The binder covers a patch of adenosylcobalamin/alpha-ribazole phosphatase from Halomonadaceae where short stretches of helix meet exposed loops. Aromatic rings and prolines lie open to solvent there, among acidic and basic side chains.

Target sequence: MSELLPRPFVFLRHGETFFNRAYLIAGSPDVPLTPLGESQARDVGIVLGQQPWSHVAVSTMFRARKTARLALPDSELNFYAGLRERHWGELEKTTIQDPMPYFETPEGGEAWADFQGRVVDSLNELLTRFECPLVVAHSGIFRVICNVTQGHPYGARIGNVAPVWCQPPGSEHEHWQLTPWQA

The starting design is a helical minibinder of 66 residues: KREVVVAAFEEQRKSMGADPEFDRFFAEVLSSPRLMQIEYDALQAIVREEEEEEDGDDDDDDDDER

Predicted starting complex, target first:
Amino acid sequence: MSELLPRPFVFLRHGETFFNRAYLIAGSPDVPLTPLGESQARDVGIVLGQQPWSHVAVSTMFRARKTARLALPDSELNFYAGLRERHWGELEKTTIQDPMPYFETPEGGEAWADFQGRVVDSLNELLTRFECPLVVAHSGIFRVICNVTQGHPYGARIGNVAPVWCQPPGSEHEHWQLTPWQA
Amino acid sequence: KREVVVAAFEEQRKSMGADPEFDRFFAEVLSSPRLMQIEYDALQAIVREEEEEEDGDDDDDDDDER
Repeated sequence: MSELLPRPFVFLRHGETFFNRAYLIAGSPDVPLTPLGESQARDVGIVLGQQPWSHVAVSTMFRARKTARLALPDSELNFYAGLRERHWGELEKTTIQDPMPYFETPEGGEAWADFQGRVVDSLNELLTRFECPLVVAHSGIFRVICNVTQGHPYGARIGNVAPVWCQPPGSEHEHWQLTPWQA
Repeated sequence: KREVVVAAFEEQRKSMGADPEFDRFFAEVLSSPRLMQIEYDALQAIVREEEEEEDGDDDDDDDDER
């Protein structure tokens, strides 16, 4: 698999959706934000809007687009199909599992290798072109980031609209660092 | 139960304005007894959590999430 280019970026998971609230797998269904999800997006926008982002890359899915528009109403948003959530096939609309079966291919869905490949390709395109872009997408995208930077996709669920500072290895750290982003 | 879910969705729709993607999801919920039940259960869980916080009100509901 292609490696993630060692360039920094900030990752933001979209706000709460009706399926998040119900503990259901969303995947390809285009599920809207709840009222809390809208408030989350507006609230995080208070801190995100103070930053002059060189590029704001957003998944084409409604939940990500709405989150970004609410958080950054005055910023130019750029939409990327490669950042869409994993197609979970027959698991869609069923209860979220703990852990999710990342490495199994759900019937009618995306194989992990295909999903990871398109996500890494999309991120690398951004990292080649832009300095420290903001990436607004989905929990599955973050699991790919974890897998290629930490060696596995497991761990605590990333919170809705909790920005993550993704720092490549460098003089201060031998490994990628995924930490809460501070304005 | 349908009334509770419909009222919640209509309130959100009014505050957000016209949005065809939201309207498609709302229509799906209206036509799906399973999704209707799921949304009703989620709304009731929020109400129960708010009632438990109010009933267990002691002064540290802002603290941590112990």

All structures and binding effects described here come from computation, and none has been measured.

At the start, the binder's Phe9, Phe22, Phe25 and Leu35 rest against a nonpolar area formed by the target's Phe18, Phe19, Val31 and Pro32. Around it, the binder makes salt bridges to the target's Arg21, Arg65 and Lys93. Each candidate adds substitutions to the best design so far and is compared with it.

## Candidate 1: positions 22 and 25

F22V with F25Y, both in the binder's second helix, is predicted to diminish binding sharply. Before the change, the binder's Phe22 lies against the target's Phe18 and Pro32, while Phe25 covers those residues plus Phe19 and Val31. Valine removes much of one ring's bulk, and tyrosine brings a hydroxyl to a nonpolar surface. Either could be costly, but the candidate has no reliable modelled placement to show which.

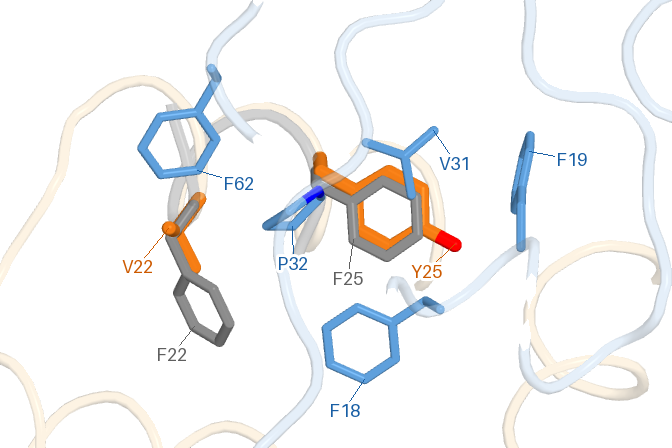
F22V and F25Y, laid onto the earlier design's pose near the target's Phe18, Phe19, Val31 and Pro32, with old side chains gray, new ones orange and target residues blue. Throughout, dashed lines are the polar contacts of just the one model drawn; some don't hold up in repeat predictions, and the text doesn't count them.

## Candidate 2: positions 22 and 46

F22I with I46L gives a far poorer predicted binder, again without a dependable pose. In the binder's third helix, Ile46 leans on the target's Arg21, and leucine changes its shape but not its size. Position 22 has now lost its ring in both weak candidates, suggesting that branched aliphatic side chains cover the target's Phe18 and Pro32 poorly, though neither change was tested alone.

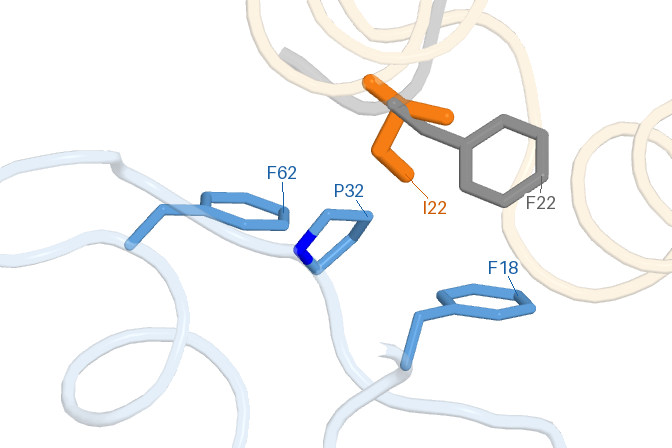
F22I beside the target's Phe18, Pro32 and Phe62.

## Candidate 3: positions 34 and 42

R34I and A42M, in the third helix, are predicted to diminish binding greatly. The binder's Arg34 donates a hydrogen bond to the backbone of the target's Lys93, which an isoleucine side chain cannot do. The binder's small Ala42 sits against the target's Arg21, where methionine may not fit. These remain inferences, since the modelled docking is uncertain.

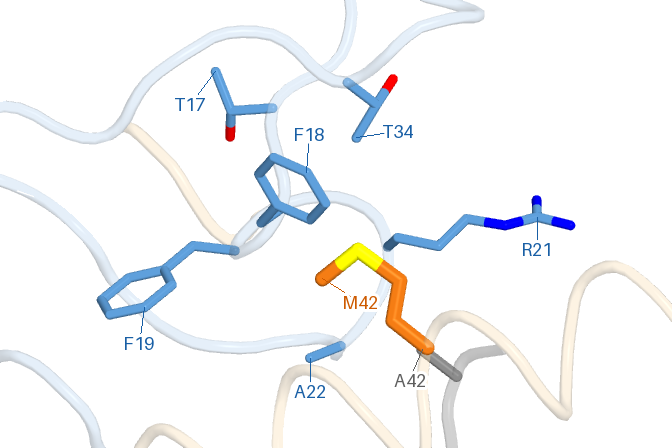
A42M among the target's Thr17, Phe18, Phe19, Arg21, Ala22 and Thr34.

## Candidate 4: positions 11 and 39

E11R with E39F is predicted to boost binding substantially. In the binder's first helix, Glu11 has no lasting contact, whereas Arg11 forms a salt bridge with the target's Glu38. In the third helix, Glu39 pairs with the target's Arg21 but also presses against Phe18. Phe39 gives up that ion pair and contacts the target's Phe18, Phe19 and Pro32, a natural setting for an aromatic ring.

The binder also shifts: its Phe9 moves from the target's Phe18 to Pro32, and its Gln12 leaves Pro35 for Pro32 and Phe62. The gain may come from either substitution or both, and the pair is carried forward as the best design so far.

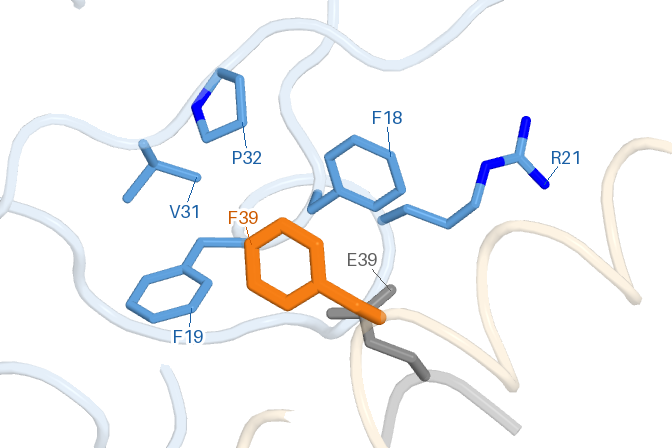
E39F with the target's Phe18, Phe19, Arg21, Val31 and Pro32.

## Candidate 5: positions 9, 12 and 46

F9Y, Q12M and I46W make a poorer predicted binder. The binder's Tyr9 loses the contact that phenylalanine had with the target's Pro32. Met12 touches the target's Phe18 and Pro32 but gives up glutamine's hydrogen bonds, including those to Glu38 and the Leu33 backbone. The bulky Trp46 reaches the target's Pro35 and Leu36 while leaving Arg21 and Thr34, and the binder's Glu49 loses its bridge to Arg21. The new nonpolar contacts apparently fail to repay these losses.

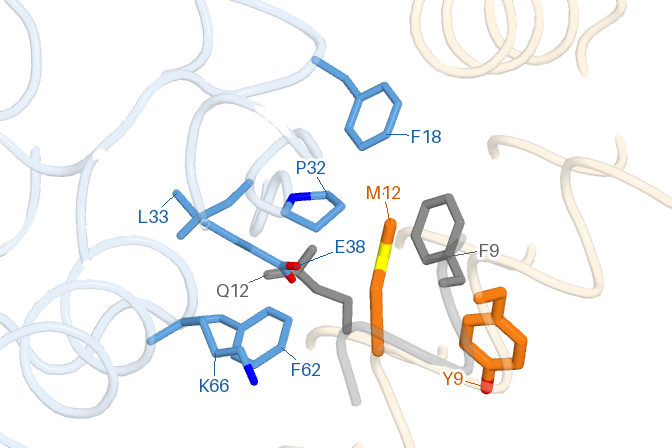
Q12M and F9Y near the target's Phe18, Pro32, Leu33, Glu38, Phe62 and Lys66.

## Candidate 6: positions 12, 36 and 47

Q12D, M36L and V47K are predicted to diminish binding severely. Binder positions 36 and 47 make no stable target contact before or after, so suspicion falls on Asp12, which puts a negative charge where glutamine hydrogen-bonded to the target's Glu38. The binder moves, and Asp12 pairs with the target's Arg21 instead. Meanwhile the binder's Arg11 loses Glu38, and its Asp19 ends up near that acid. A new salt bridge can thus accompany a worse overall fit.

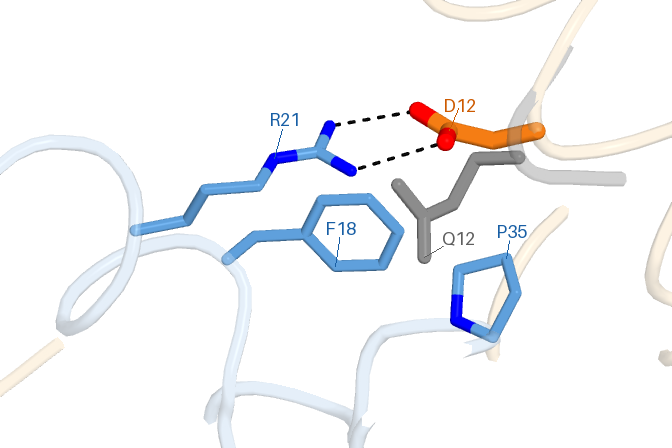
Q12D, with the old binder laid onto the new pose, near the target's Phe18, Arg21 and Pro35.

## Candidate 7: positions 8, 21 and 49

A8S, E21S and E49L leave predicted binding about the same. The binder's Glu21 bridges to the target's Arg84 but sits near the like-charged Asp30; serine trades both for a hydrogen bond to Asp30. The binder's Leu49 only grazes the target's Arg21, with which glutamate paired, and Ser8 brushes the target's Phe18. Gains and losses may cancel, and the best design so far stays unchanged.

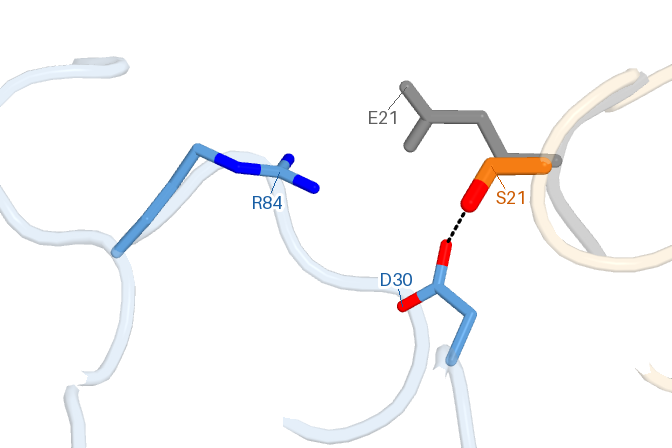
E21S between the target's Asp30 and Arg84.

## Candidate 8: positions 11 and 25

R11H with F25W is predicted to diminish binding. The binder's His11 still hydrogen-bonds to the target's Glu38, but the mostly neutral side chain no longer makes a salt bridge. Trp25 keeps the contacts with the target's Phe19 and Pro29 to Val31, yet exchanges Pro32 for Lys93. Both the lost charge and the larger ring's altered fit are plausible causes.

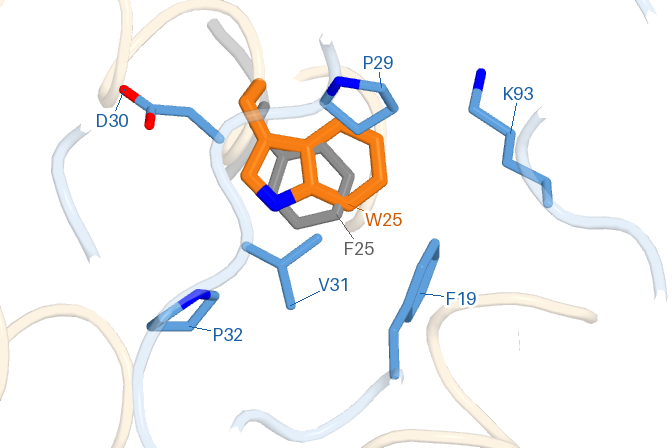
F25W with the target's Phe19, Pro29, Asp30, Val31, Pro32 and Lys93.

## Candidate 9: positions 28 and 49

E28N and E49F yield a poorer predicted binder. The binder's Glu28 and Glu49 pair with the target's Lys93 and Arg21, respectively, and neither neutral replacement finds a steady partner. Candidate 7 lost the Glu49 bridge without a net cost, so Glu28 may matter more, although other changes there could have masked the loss.

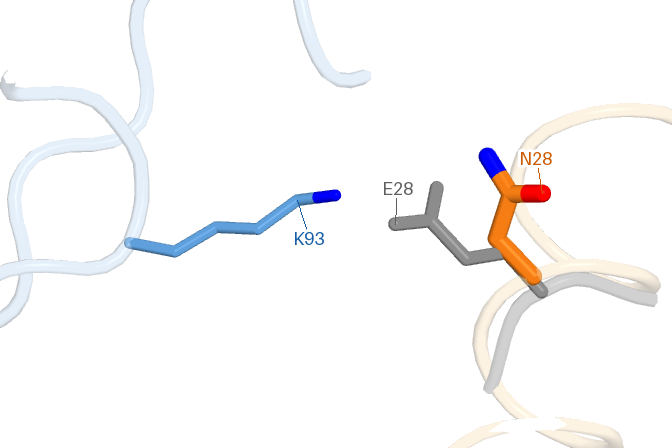
E28N beside the target's Lys93.

## Candidate 10: positions 9, 12 and 25

F9D, Q12Y and F25Q are predicted to diminish binding drastically. The binder's Phe9 and Phe25 both touch the target's Pro32, and their polar replacements probably cover it badly. Tyrosine also places a large ring where the binder's Gln12 fitted among the target's Leu33, Glu38 and Phe62. No trustworthy arrangement emerges, so the new contacts are unknown.

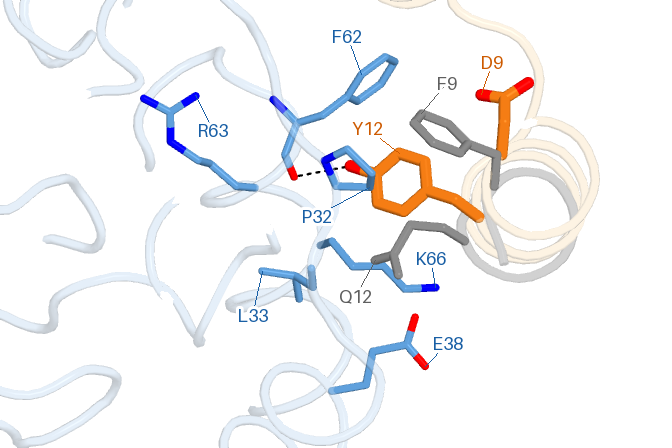
Q12Y and F9D near the target's Pro32, Leu33, Glu38, Phe62, Arg63 and Lys66.

## Candidate 11: positions 8 and 26

A8Y with F26Q gives a better predicted binder. In the binder's first helix, Ala8 makes no persistent contact. Tyr8 lays its ring against the target's Phe18 and Pro35 and hydrogen-bonds to Glu38 and the Leu33 backbone. The binder's Gln12 releases that backbone, and its side chain bonds to the target's Lys66. Position 26 stays off the target, so tyrosine, which suits this mixed polar and nonpolar spot, is the likelier contributor. Both substitutions enter the best design so far.

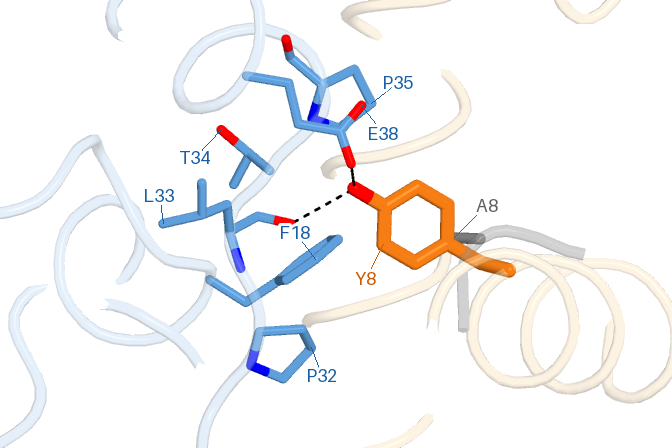
A8Y with the target's Phe18, Pro32, Leu33, Thr34, Pro35 and Glu38.

## Candidate 12: positions 12 and 26

Q12L with Q26K is predicted to diminish binding. The binder's Leu12 keeps contact with the target's Phe62 and adds Pro32, but cannot make glutamine's hydrogen bonds to Glu38 and Lys66. Leaving those charges less well partnered may be the cost. Lys26 has no regular target contact, though an indirect effect is possible.

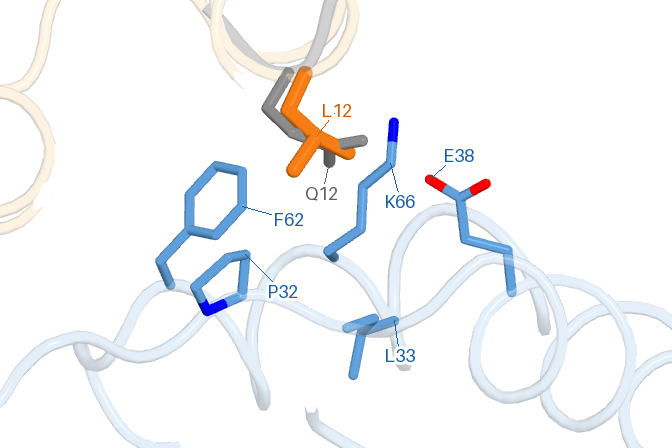
Q12L among the target's Pro32, Leu33, Glu38, Phe62 and Lys66.

## Candidate 13: positions 21 and 43

E21G with L43E produces a poorer predicted binder. The binder's Gly21 loses the bridge to the target's Arg84, and glycine tends to loosen helices. The binder's Leu43 covers the target's Phe18 and Pro35, whereas Glu43 only skims Phe18. Since candidate 7 tolerated losing the Arg84 bridge, lost nonpolar cover or helix stability seems the better explanation.

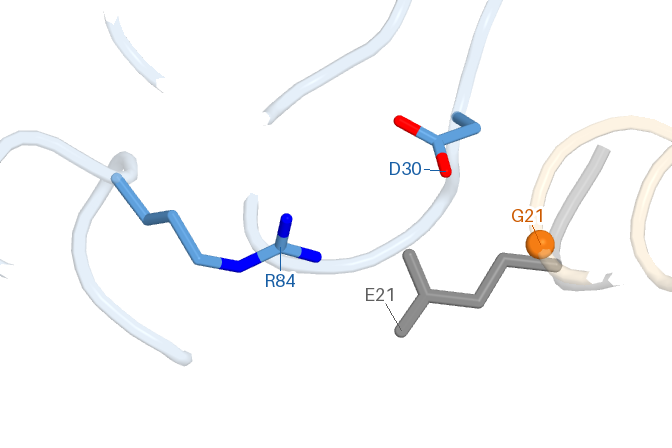
E21G near the target's Asp30 and Arg84.

## Candidate 14: positions 39 and 50

F39Y and E50Y are predicted to diminish binding steeply. The binder's Tyr39 touches the target's Phe18 and Pro32 just as phenylalanine does, and position 50 remains out of steady contact. Burying a hydroxyl in a nonpolar area may be costly, but the contacts do not explain so large a drop.

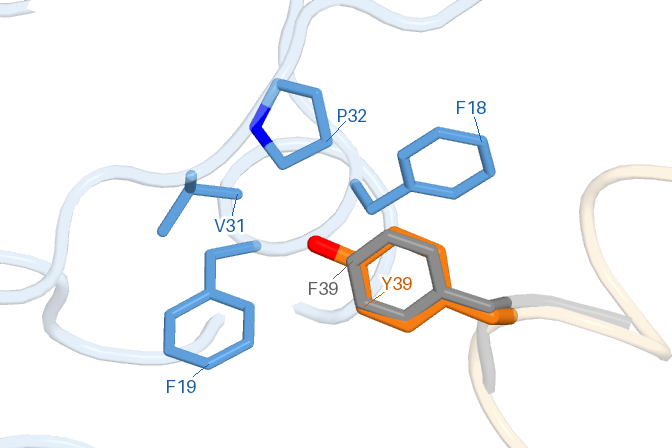
F39Y with the target's Phe18, Phe19, Val31 and Pro32.

## Candidate 15: positions 12, 15 and 45

Q12L, S15E and A45E are predicted to boost binding. The binder's Leu12 again trades hydrogen bonds for contact with the target's Pro32, while keeping Phe62. This time the binder's Glu15 turns serine's hydrogen bond with the target's Lys66 into a salt bridge, despite lying near the target's Glu38. The binder's Glu45 bridges to the target's Arg21, which alanine scarcely reached.

Leu12 also appeared in the weaker candidate 12, so the glutamates may supply the gain, or Glu15 may make leucine acceptable by partnering Lys66. All three substitutions are kept.

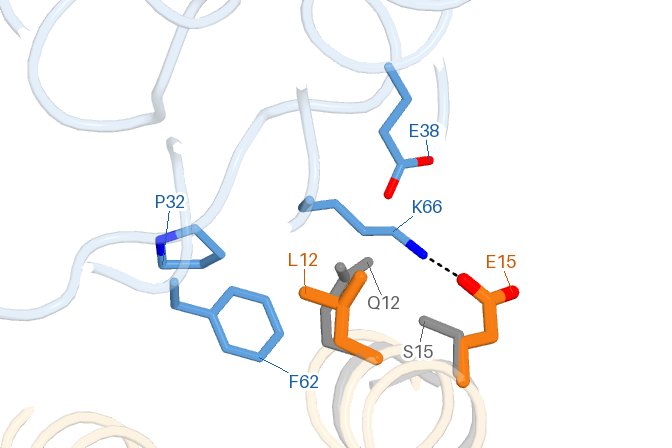
Q12L and S15E with the target's Pro32, Glu38, Phe62 and Lys66.

## What the predictions favor

Candidate 15 is the best design overall, a far better predicted binder than the start, with a confidently modelled interface. It carries A8Y, E11R, Q12L, S15E, F26Q, E39F and A45E.

Final sequence: KREVVVAYFERLRKEMGADPEFDRFQAEVLSSPRLMQIFYDALQEIVREEEEEEDGDDDDDDDDER

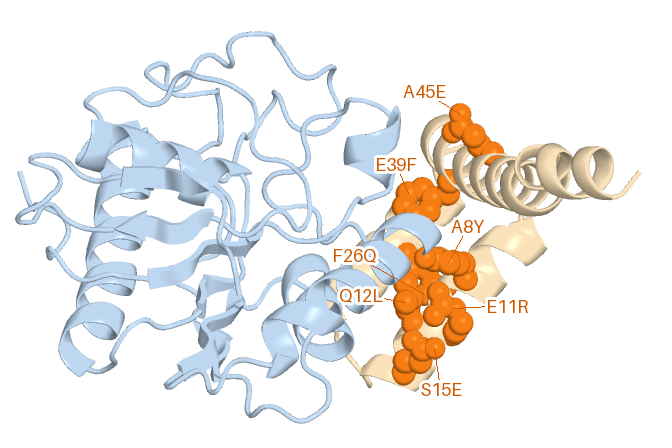
The whole final complex, with the target pale blue, the binder pale orange and side chains that differ from the start as orange spheres.

The predictions favor nonpolar cover over the target's Phe18, Phe19, Pro32, Pro35 and Phe62. The binder supplies it with phenylalanine at 9, 22, 25 and 39, leucine at 35 and 43, and isoleucine at 46. Tyrosine suits binder position 8, where it can also hydrogen-bond. Position 12 takes glutamine, or leucine when accompanied by Glu15 and Glu45.

Around this center, they favor complementary charges: the binder's Arg11 for the target's Glu38, Glu15 for Lys66, Glu28 for Lys93 and Glu45 for Arg21. They also support keeping the binder's Arg34 for the Lys93 backbone and a small residue at 42.

The changes to avoid, all judged in combination with others, are shrinking, enlarging or adding polarity to the central phenylalanines, placing an acid at 12 or 43, and removing edge salt bridges without providing another contact.